# Mutating a nanobody against an ABC transporter protein

The target is an ABC transporter-related protein from Chlorobiaceae, possibly a single domain of it. Its site combines helices and loops, with nonpolar, polar and charged side chains.

Target sequence: MNCITLKDLHFSYPGTINVFSGLDMQIKDGEKAGITGTNGAGKSTLFLLLMGLLKPQCGTISLWNQSMKTEQDFKQARLKTGFLFQDPDDQLFCPSVEEDIAFALLNRGVRKDEALRKVDAICDRFAIGHLRKRVPFHLSWGQKRLVSLAGILITQPELLLLDEPTAGADERVVSTIVEYLGSYGGTVIISSHDRDFLAATCSSHYHLQESRFESVH

The binder is a 125-residue nanobody whose starting form has no reliably modelled position on the target.

Starting sequence: DVQLVESGGGLVQPGGSLRLSCAASGRTISDDSMGWFRQAPGKAREFVVAINAFGGTRDAVSLEGRFTISRDNAKNTVYLQINSLRPEDTAVYYCASIVGLGSVGSSSAEYYQYWGQGTLVTVSS

The predicted pose of the binder on its target:
């Protein structure tokens, strides 16, 4: 069963060169897929298309074998998806770390006391409980990365899209991410130039270049 | 369908202030993240400031806090307050939105789905 299927996908930004001209792609449920490619190959654009934040000129996007035809289709898919942005400052806006991590649960109507218990659990898992009252802006890049990851994982998504998750992170932060992903049962797609990280976390490896998405052996 | 319309641009003197408006139609923006970008002649479009659905804001560090975004969901409108105007602030200013990810405020233009046509701000030298 496929988590993601792209057929003949075409996309360009207004006034620019085509990013994708007939991209085909399949990812199975539970697959841990690593994607490499040069800068400008469209790795971040791919994630934005999968989130429904960009609309292709033509071709089809299917998630969990359901064609994504309307904004409502994507809205439902996003409830099951966690997206880690390349720049953690894009995702961290609250006065405290605790509030940022709880954010998605509170927006879904989870009671505050229950949301805070779930924050406790994920903070323990990432060893970031000491950061809970800190202002996110003042954190190191690696700390921001873990906080962002905690905030997207707290809703227990079925699909993770991780855009350069180790960028700016030290070895301890990277090891924490590797350890978590080793126990994660859902589908993961990681865009990264860090080949050692991809080798440690992913079982399938792909190269994205010139609108081609191809296995790497 | 979704339309963002900027207004309030014009010619201003250095050191002055200006307030831009972005009126949205075809969609209620209360759950959206909104941003302002600008493009000077011959330059790439650059991030100015963003506001998420819950009032959190982020600005470009290089603009030294001179640019403030606010939103009025009842009027379906976003504002940009520009203070201490300089000749290098001369640009077309664009309002943009991220639909469906209201907790996010990005400096990356590629994340924004809808864009206005822009309003010109000219600061005399």
């Amino acid at each position: 069963m496929n988590c993601i299927t792209l057929k003949d996908l075409h996309f360009s930004y207004p006034g620019t060169i085509n990013v994708f001209s007939g991209l085909d792609m399949q990812i199975k449920d539970g697959e841990k897929a690593g994607i490499t490619g040069t800068n400008g190959a469209g790795k971040s654009t791919l994630f934005l298309l999968l989130m429904g934040l960009l609309k292709p000129q033509c071709g089809t996007i299917s998630l969990w074998n359901q064609s994504m035809k309307t904004e409502q289709d994507f809205k439902q898919a996003r409830l099951k998806t966690g997206f880690l942005f390349q720049d953690p400052d894009d995702q961290l806006f609250c006065p405290s770390v605790e509030e940022d991590i709880a954010f998605a649960l509170l927006n879904r109507g989870v009671r505050k006391d229950e949301a805070l218990r779930k924050v406790d659990a994920i903070c323990d898992r990432f060893a970031i409980g000491h950061l809970r009252k800190r202002v996110p802006f003042h954190l190191s890049w690696g700390q921001k990365r873990l906080v962002s990851l905690a905030g997207i994982l707290i809703t227990q998504p079925e699909l993770l899209l991780l855009d350069e998750p180790t960028a700016g992170a030290d070895e301890r932060v990277v090891s924490t991410i590797v350890e978590y992903l080793g126990s994660y049962g859902g589908t993961v797609i990681i865009s990264s130039h860090d080949r050692d990280f991809l080798a440690a976390t992913c079982s399938s490896h792909y190269h994205l270049q010139e609108s081609r998405f191809e296995s790497v052996h | 369908d979704v339309q963002l319309v900027e207004s309030g641009g014009g010619l201003v003197q250095p050191g002055g202030s200006l307030r831009l408006s972005c009126a949205a139609s075809g969609r209620t923006i209360s759950d959206d993240s909104m941003g302002w970008f600008r493009q000077a002649p011959g330059k790439a479009r650059e991030f100015v400031v963003a506001i998420n659905a819950f009032g959190g804001t982020r600005d470009a560090v290089s603009l030294e806090g001179r640019f403030t975004i606010s939103r009025d969901n009842a009027k379906n409108t976003v504002y940009l307050q520009i203070n201490s105007l300089r000749p290098e602030d001369t640009a077309v200013y664009y309002c943009a939105s991220i639909v469906g990810l209201g907790s996010v405020g990005s400096s990356s233009a590629e994340y924004y789905q809808y864009w206005g046509q822009g309003t010109l701000v000219t600061v005399s030298s």

Numbering runs sequentially along each chain, without an antibody scheme. All structures and binding effects here are computed, not measured. Each round mutates the working design, the best so far, and is compared with it.

## Round 1: L101Y + G105I

L101Y + G105I, both in CDR3, is predicted to stabilize the complex greatly and gives the new working design. A defined pose emerges, with Tyr101 against the target's Met51, Leu53 and Phe85, a nonpolar patch suited to a broad ring. Ile105 forms a backbone-to-backbone hydrogen bond with target Asp90. Either mutation could be responsible for the gain.

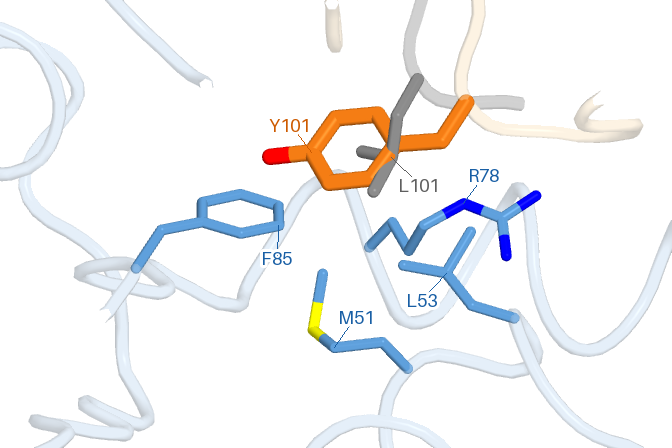
L101Y near target Met51, Leu53, Arg78 and Phe85, with the old side chain gray, the new one orange and target residues blue. In every panel, a dashed line is a polar contact in that particular model; the description keeps to bonds found in a majority of the models.

## Round 2: Y101G + V104P

Y101G + V104P is predicted to impair binding severely and is discarded. Glycine removes the ring from that patch, while proline replaces a CDR3 valine that touched target Phe85 and Asp90. No dependable pose remains, perhaps through lost packing or an altered loop shape.

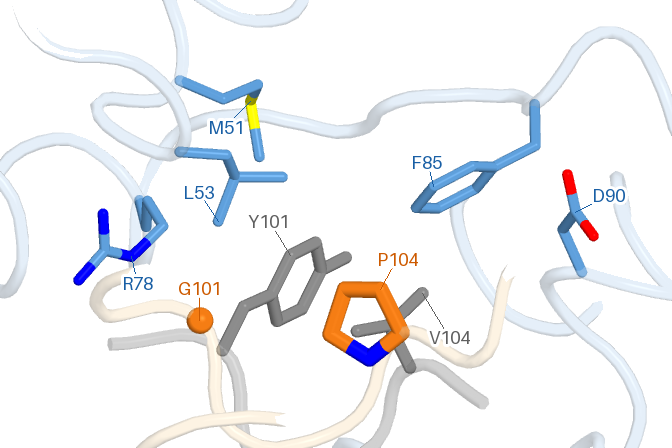
Y101G + V104P near target Met51, Leu53, Arg78, Phe85 and Asp90.

## Round 3: S103F + Q113A

With S103F + Q113A in CDR3, binding is predicted to improve, and both are kept. Binder Ser103 touched only the target's own Phe103; the new ring also reaches target Phe93, as does binder Ile105. Ala113 gives up glutamine's packing and hydrogen bond to target Leu53, a loss the added nonpolar contact may outweigh.

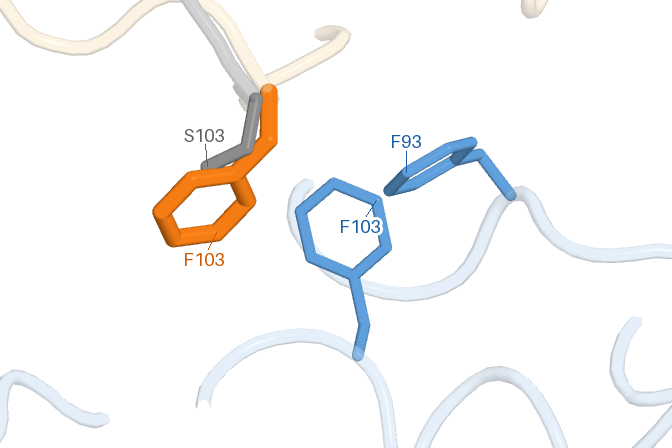
S103F near target Phe93 and Phe103.

## Round 4: F54M + F103L

F54M + F103L is predicted to destabilize the complex and is dropped. In CDR2, Met54 retains contact with target Phe103 but loses Asn107. Binder Leu103 still meets both target phenylalanines, while binder Arg58 and Ile105 each lose a contact. Flat rings may fit this surface better than flexible or branched chains.

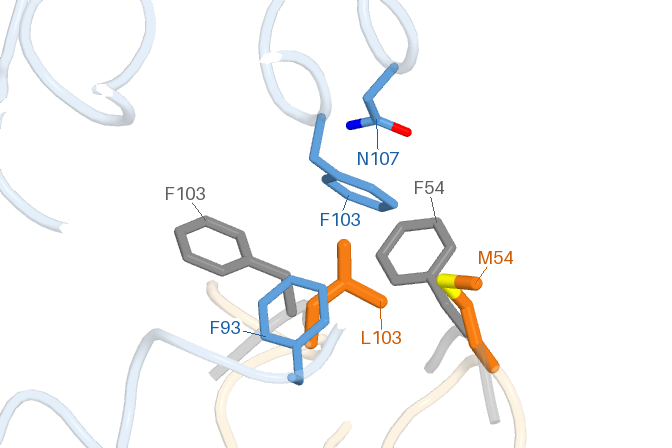
F54M + F103L near target Phe93, Phe103 and Asn107.

## Round 5: N52P + F54L

The CDR2 pair N52P + F54L is predicted to impair binding sharply and is rejected. Asn52 only grazed target Phe93, and proline makes no lasting contact. Leu54, like methionine, misses target Asn107. Proline may also distort the loop.

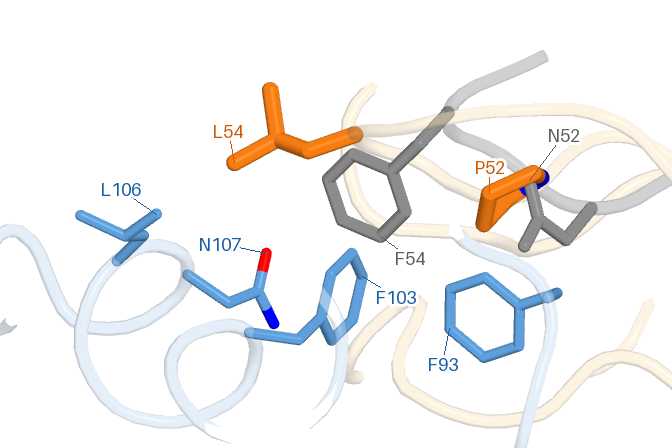
N52P + F54L near target Phe93, Phe103, Leu106 and Asn107.

## Round 6: Y112S + Y114F

Y112S + Y114F is predicted to destabilize the complex greatly, so both CDR3 tyrosines stay. They only brushed target Leu54 and Lys55, respectively, yet the pose becomes uncertain. Such light contacts do not explain the loss.

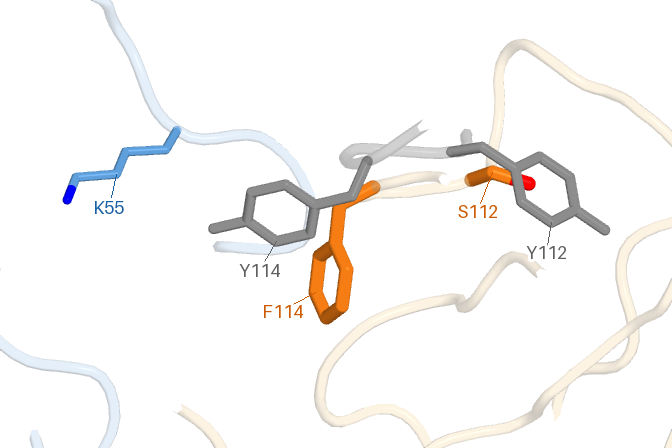
Y112S + Y114F near target Lys55.

## Round 7: G56A + V99M

G56A + V99M is predicted to stabilize the complex and joins the working design. In CDR2, alanine's methyl group rests on target Phe93, which glycine scarcely reached. In CDR3, Val99 skimmed target Gly52 and Leu53, whereas the longer methionine lies against Lys55 and Glu71, plausibly along their hydrocarbon portions. Binder Phe103 and Ile105 leave target Phe93, and the former gains Asn107.

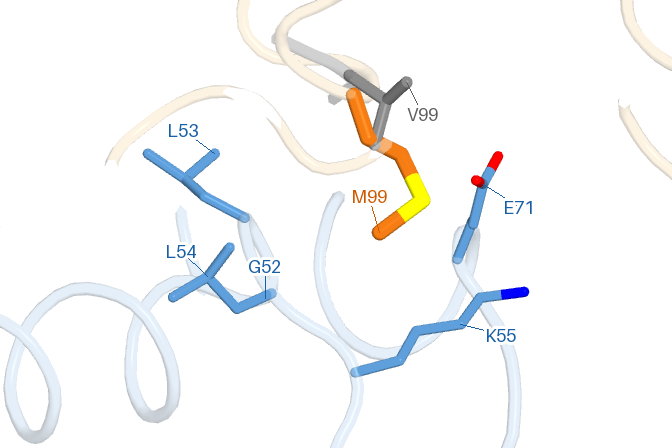
V99M near target Gly52, Leu53, Leu54, Lys55 and Glu71.

## Round 8: N52Y + Y101I

For N52Y + Y101I, binding is predicted to be strongly impaired, and neither is kept. Tyr52 settles against target Phe93, but Ile101 holds only Leu53 and Arg78, losing tyrosine's contacts with Met51 and Phe85. Binder Arg58 also loses its salt bridge to target Asp87, and binder Phe54 and Phe103 leave Asn107.

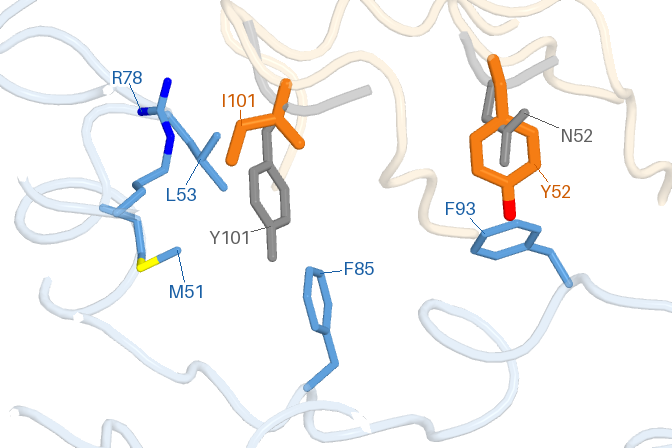
N52Y + Y101I near target Met51, Leu53, Arg78, Phe85 and Phe93.

## Round 9: R58Y + Y111P

R58Y + Y111P is predicted to destabilize the complex severely and is set aside. Arg58 in CDR2 formed salt bridges with target Asp87 and Asp90 and touched Asp89; neutral tyrosine makes no steady contact. In CDR3, Pro111 keeps target Leu48 but loses Phe85 and the hydrogen bond to Asp90. Both losses probably matter.

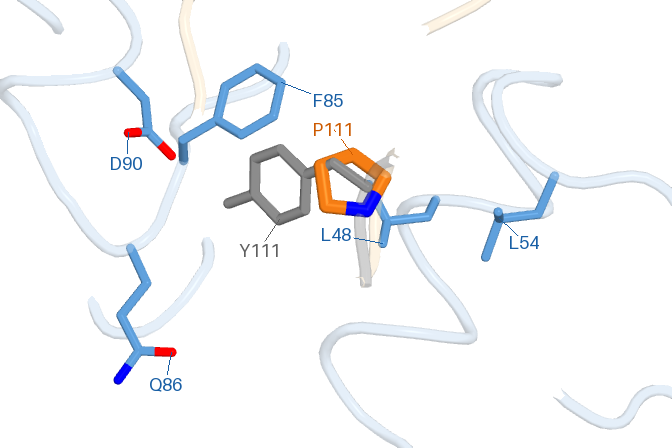
Y111P near target Leu48, Leu54, Phe85, Gln86 and Asp90.

## Round 10: N52Y + Y101F

N52Y + Y101F is predicted to impair binding greatly, leaving the working design unchanged. Tyr52 again meets target Phe93, and Phe101 loses Met51 and Phe85 despite retaining a ring. The Arg58 bridge to target Asp87 breaks again. Tyr101's hydroxyl may matter, or the bulky Tyr52 shared with round 8 may shift the binder.

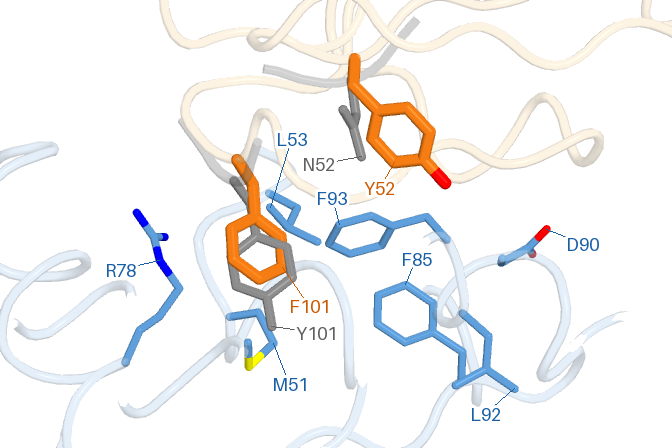
N52Y + Y101F near target Met51, Leu53, Arg78, Phe85, Asp90, Leu92 and Phe93.

## Round 11: R58H + Y114T

With R58H + Y114T, the complex is predicted to be greatly destabilized, and the pair is dropped. Histidine, shorter and mostly uncharged, loses both salt bridges and only grazes target Asp89. Thr114 lacks the hydrogen bond that Tyr114 now makes to target Lys55. Together with round 9, this suggests a need for long, positive arginine at 58.

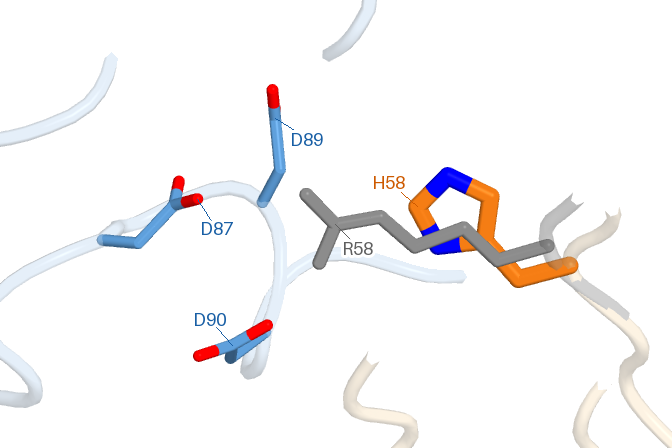
R58H near target Asp87, Asp89 and Asp90.

## Round 12: F103E + S106K

F103E + S106K in CDR3 is predicted to impair binding heavily and is discarded. Glu103 keeps target Phe103 but loses Ala104 and Asn107, placing charge on a largely nonpolar surface. Lys106 replaces serine's hydrogen bond to target Asp90 with a salt bridge. However, binder Arg58 loses its bridge to Asp87 and Tyr111 its bond to Asp90, suggesting that lysine crowds this network.

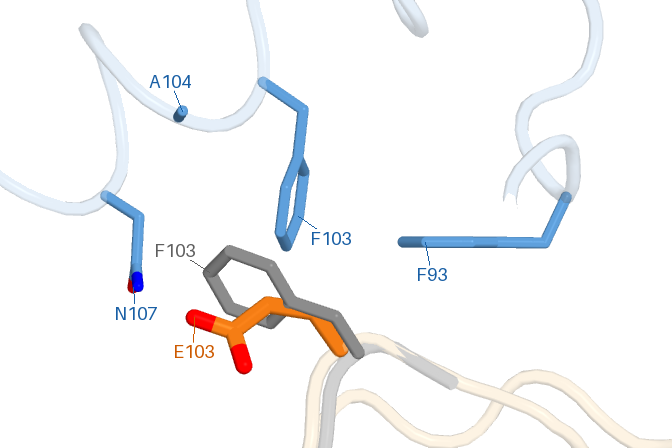
F103E near target Phe93, Phe103, Ala104 and Asn107.

## Round 13: A56I + G100D

A56I + G100D is predicted to destabilize the complex and is not retained. Ile56 touches target Phe93, as alanine did. In CDR3, Asp100 trades glycine's backbone hydrogen bond to target Arg78 for salt bridges with Lys75 and Arg78, but sits near the negative Glu71. Repulsion, along with contacts lost by binder Phe54 and Val104, may outweigh the bridges.

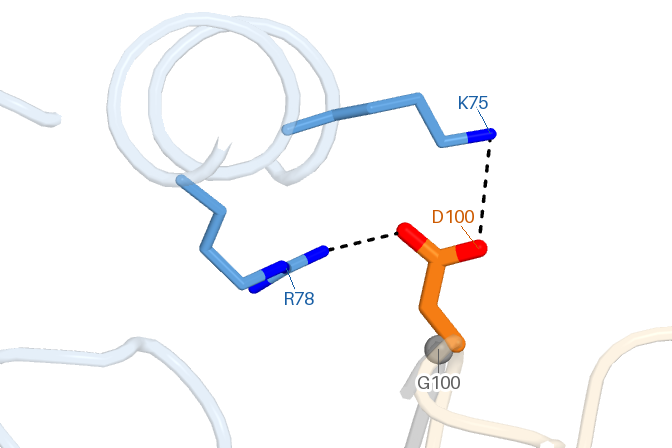
G100D near target Lys75 and Arg78.

## Round 14: F103Y + Y111F

F103Y + Y111F is predicted to leave binding essentially unchanged, so the working design stands. Tyr103 gains a hydrogen bond to target Asn107 but loses Ala104. Phe111 keeps target Leu48 and Phe85 but loses Asp90. The effects may cancel, or both may be small.

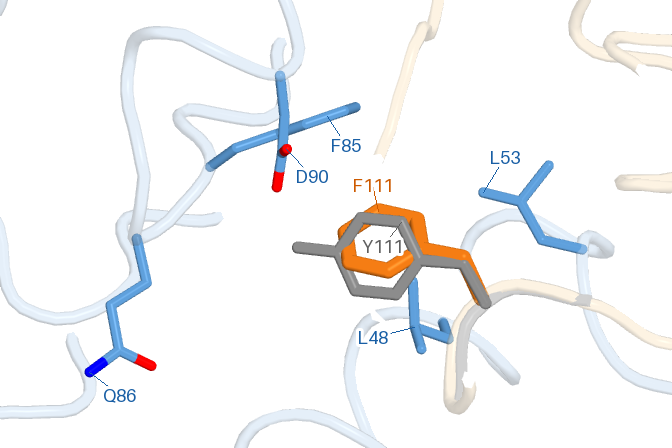
Y111F near target Leu48, Leu53, Phe85, Gln86 and Asp90.

## The final design

The best design comes from round 7 and carries G56A + V99M + L101Y + S103F + G105I + Q113A. It has a confidently modelled interface and is predicted to bind far better than the start.

Final sequence: DVQLVESGGGLVQPGGSLRLSCAASGRTISDDSMGWFRQAPGKAREFVVAINAFGATRDAVSLEGRFTISRDNAKNTVYLQINSLRPEDTAVYYCASIMGYGFVISSSAEYYAYWGQGTLVTVSS

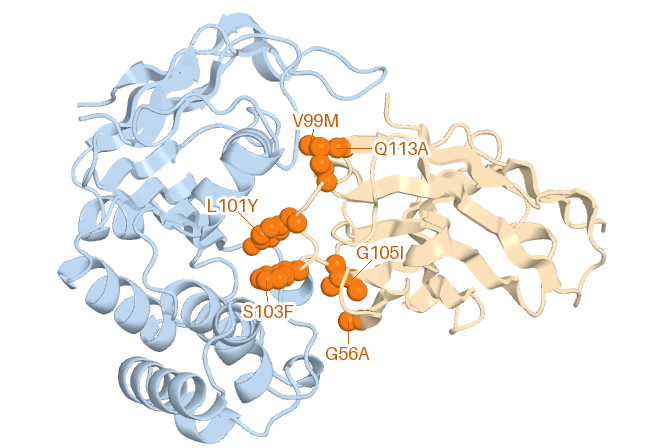
The final complex, with the target pale blue, the binder pale orange and side chains that differ from the start as orange spheres.

## What the target wants

The predictions favor aromatic binder side chains on two surfaces: Tyr101 and a ring at 111 around target Leu48, Met51, Leu53 and Phe85, and rings at 54 and 103 against target Phe103 and Asn107. Small Ala56 suits target Phe93, while Met99 reaches Lys55 and Glu71.

At the target's acidic Asp87, Asp89 and Asp90, they favor binder Arg58, supported by hydrogen bonds from Ser106 and the Ile105 backbone. They also favor retaining binder Asn52, Gly100, Tyr112 and Tyr114.

The changes to avoid are removing those rings or Arg58, introducing proline into these loops, and adding charge at binder positions 100, 103 or 106, even where a new salt bridge forms. Because every round pairs two mutations, these single-position preferences remain inferences.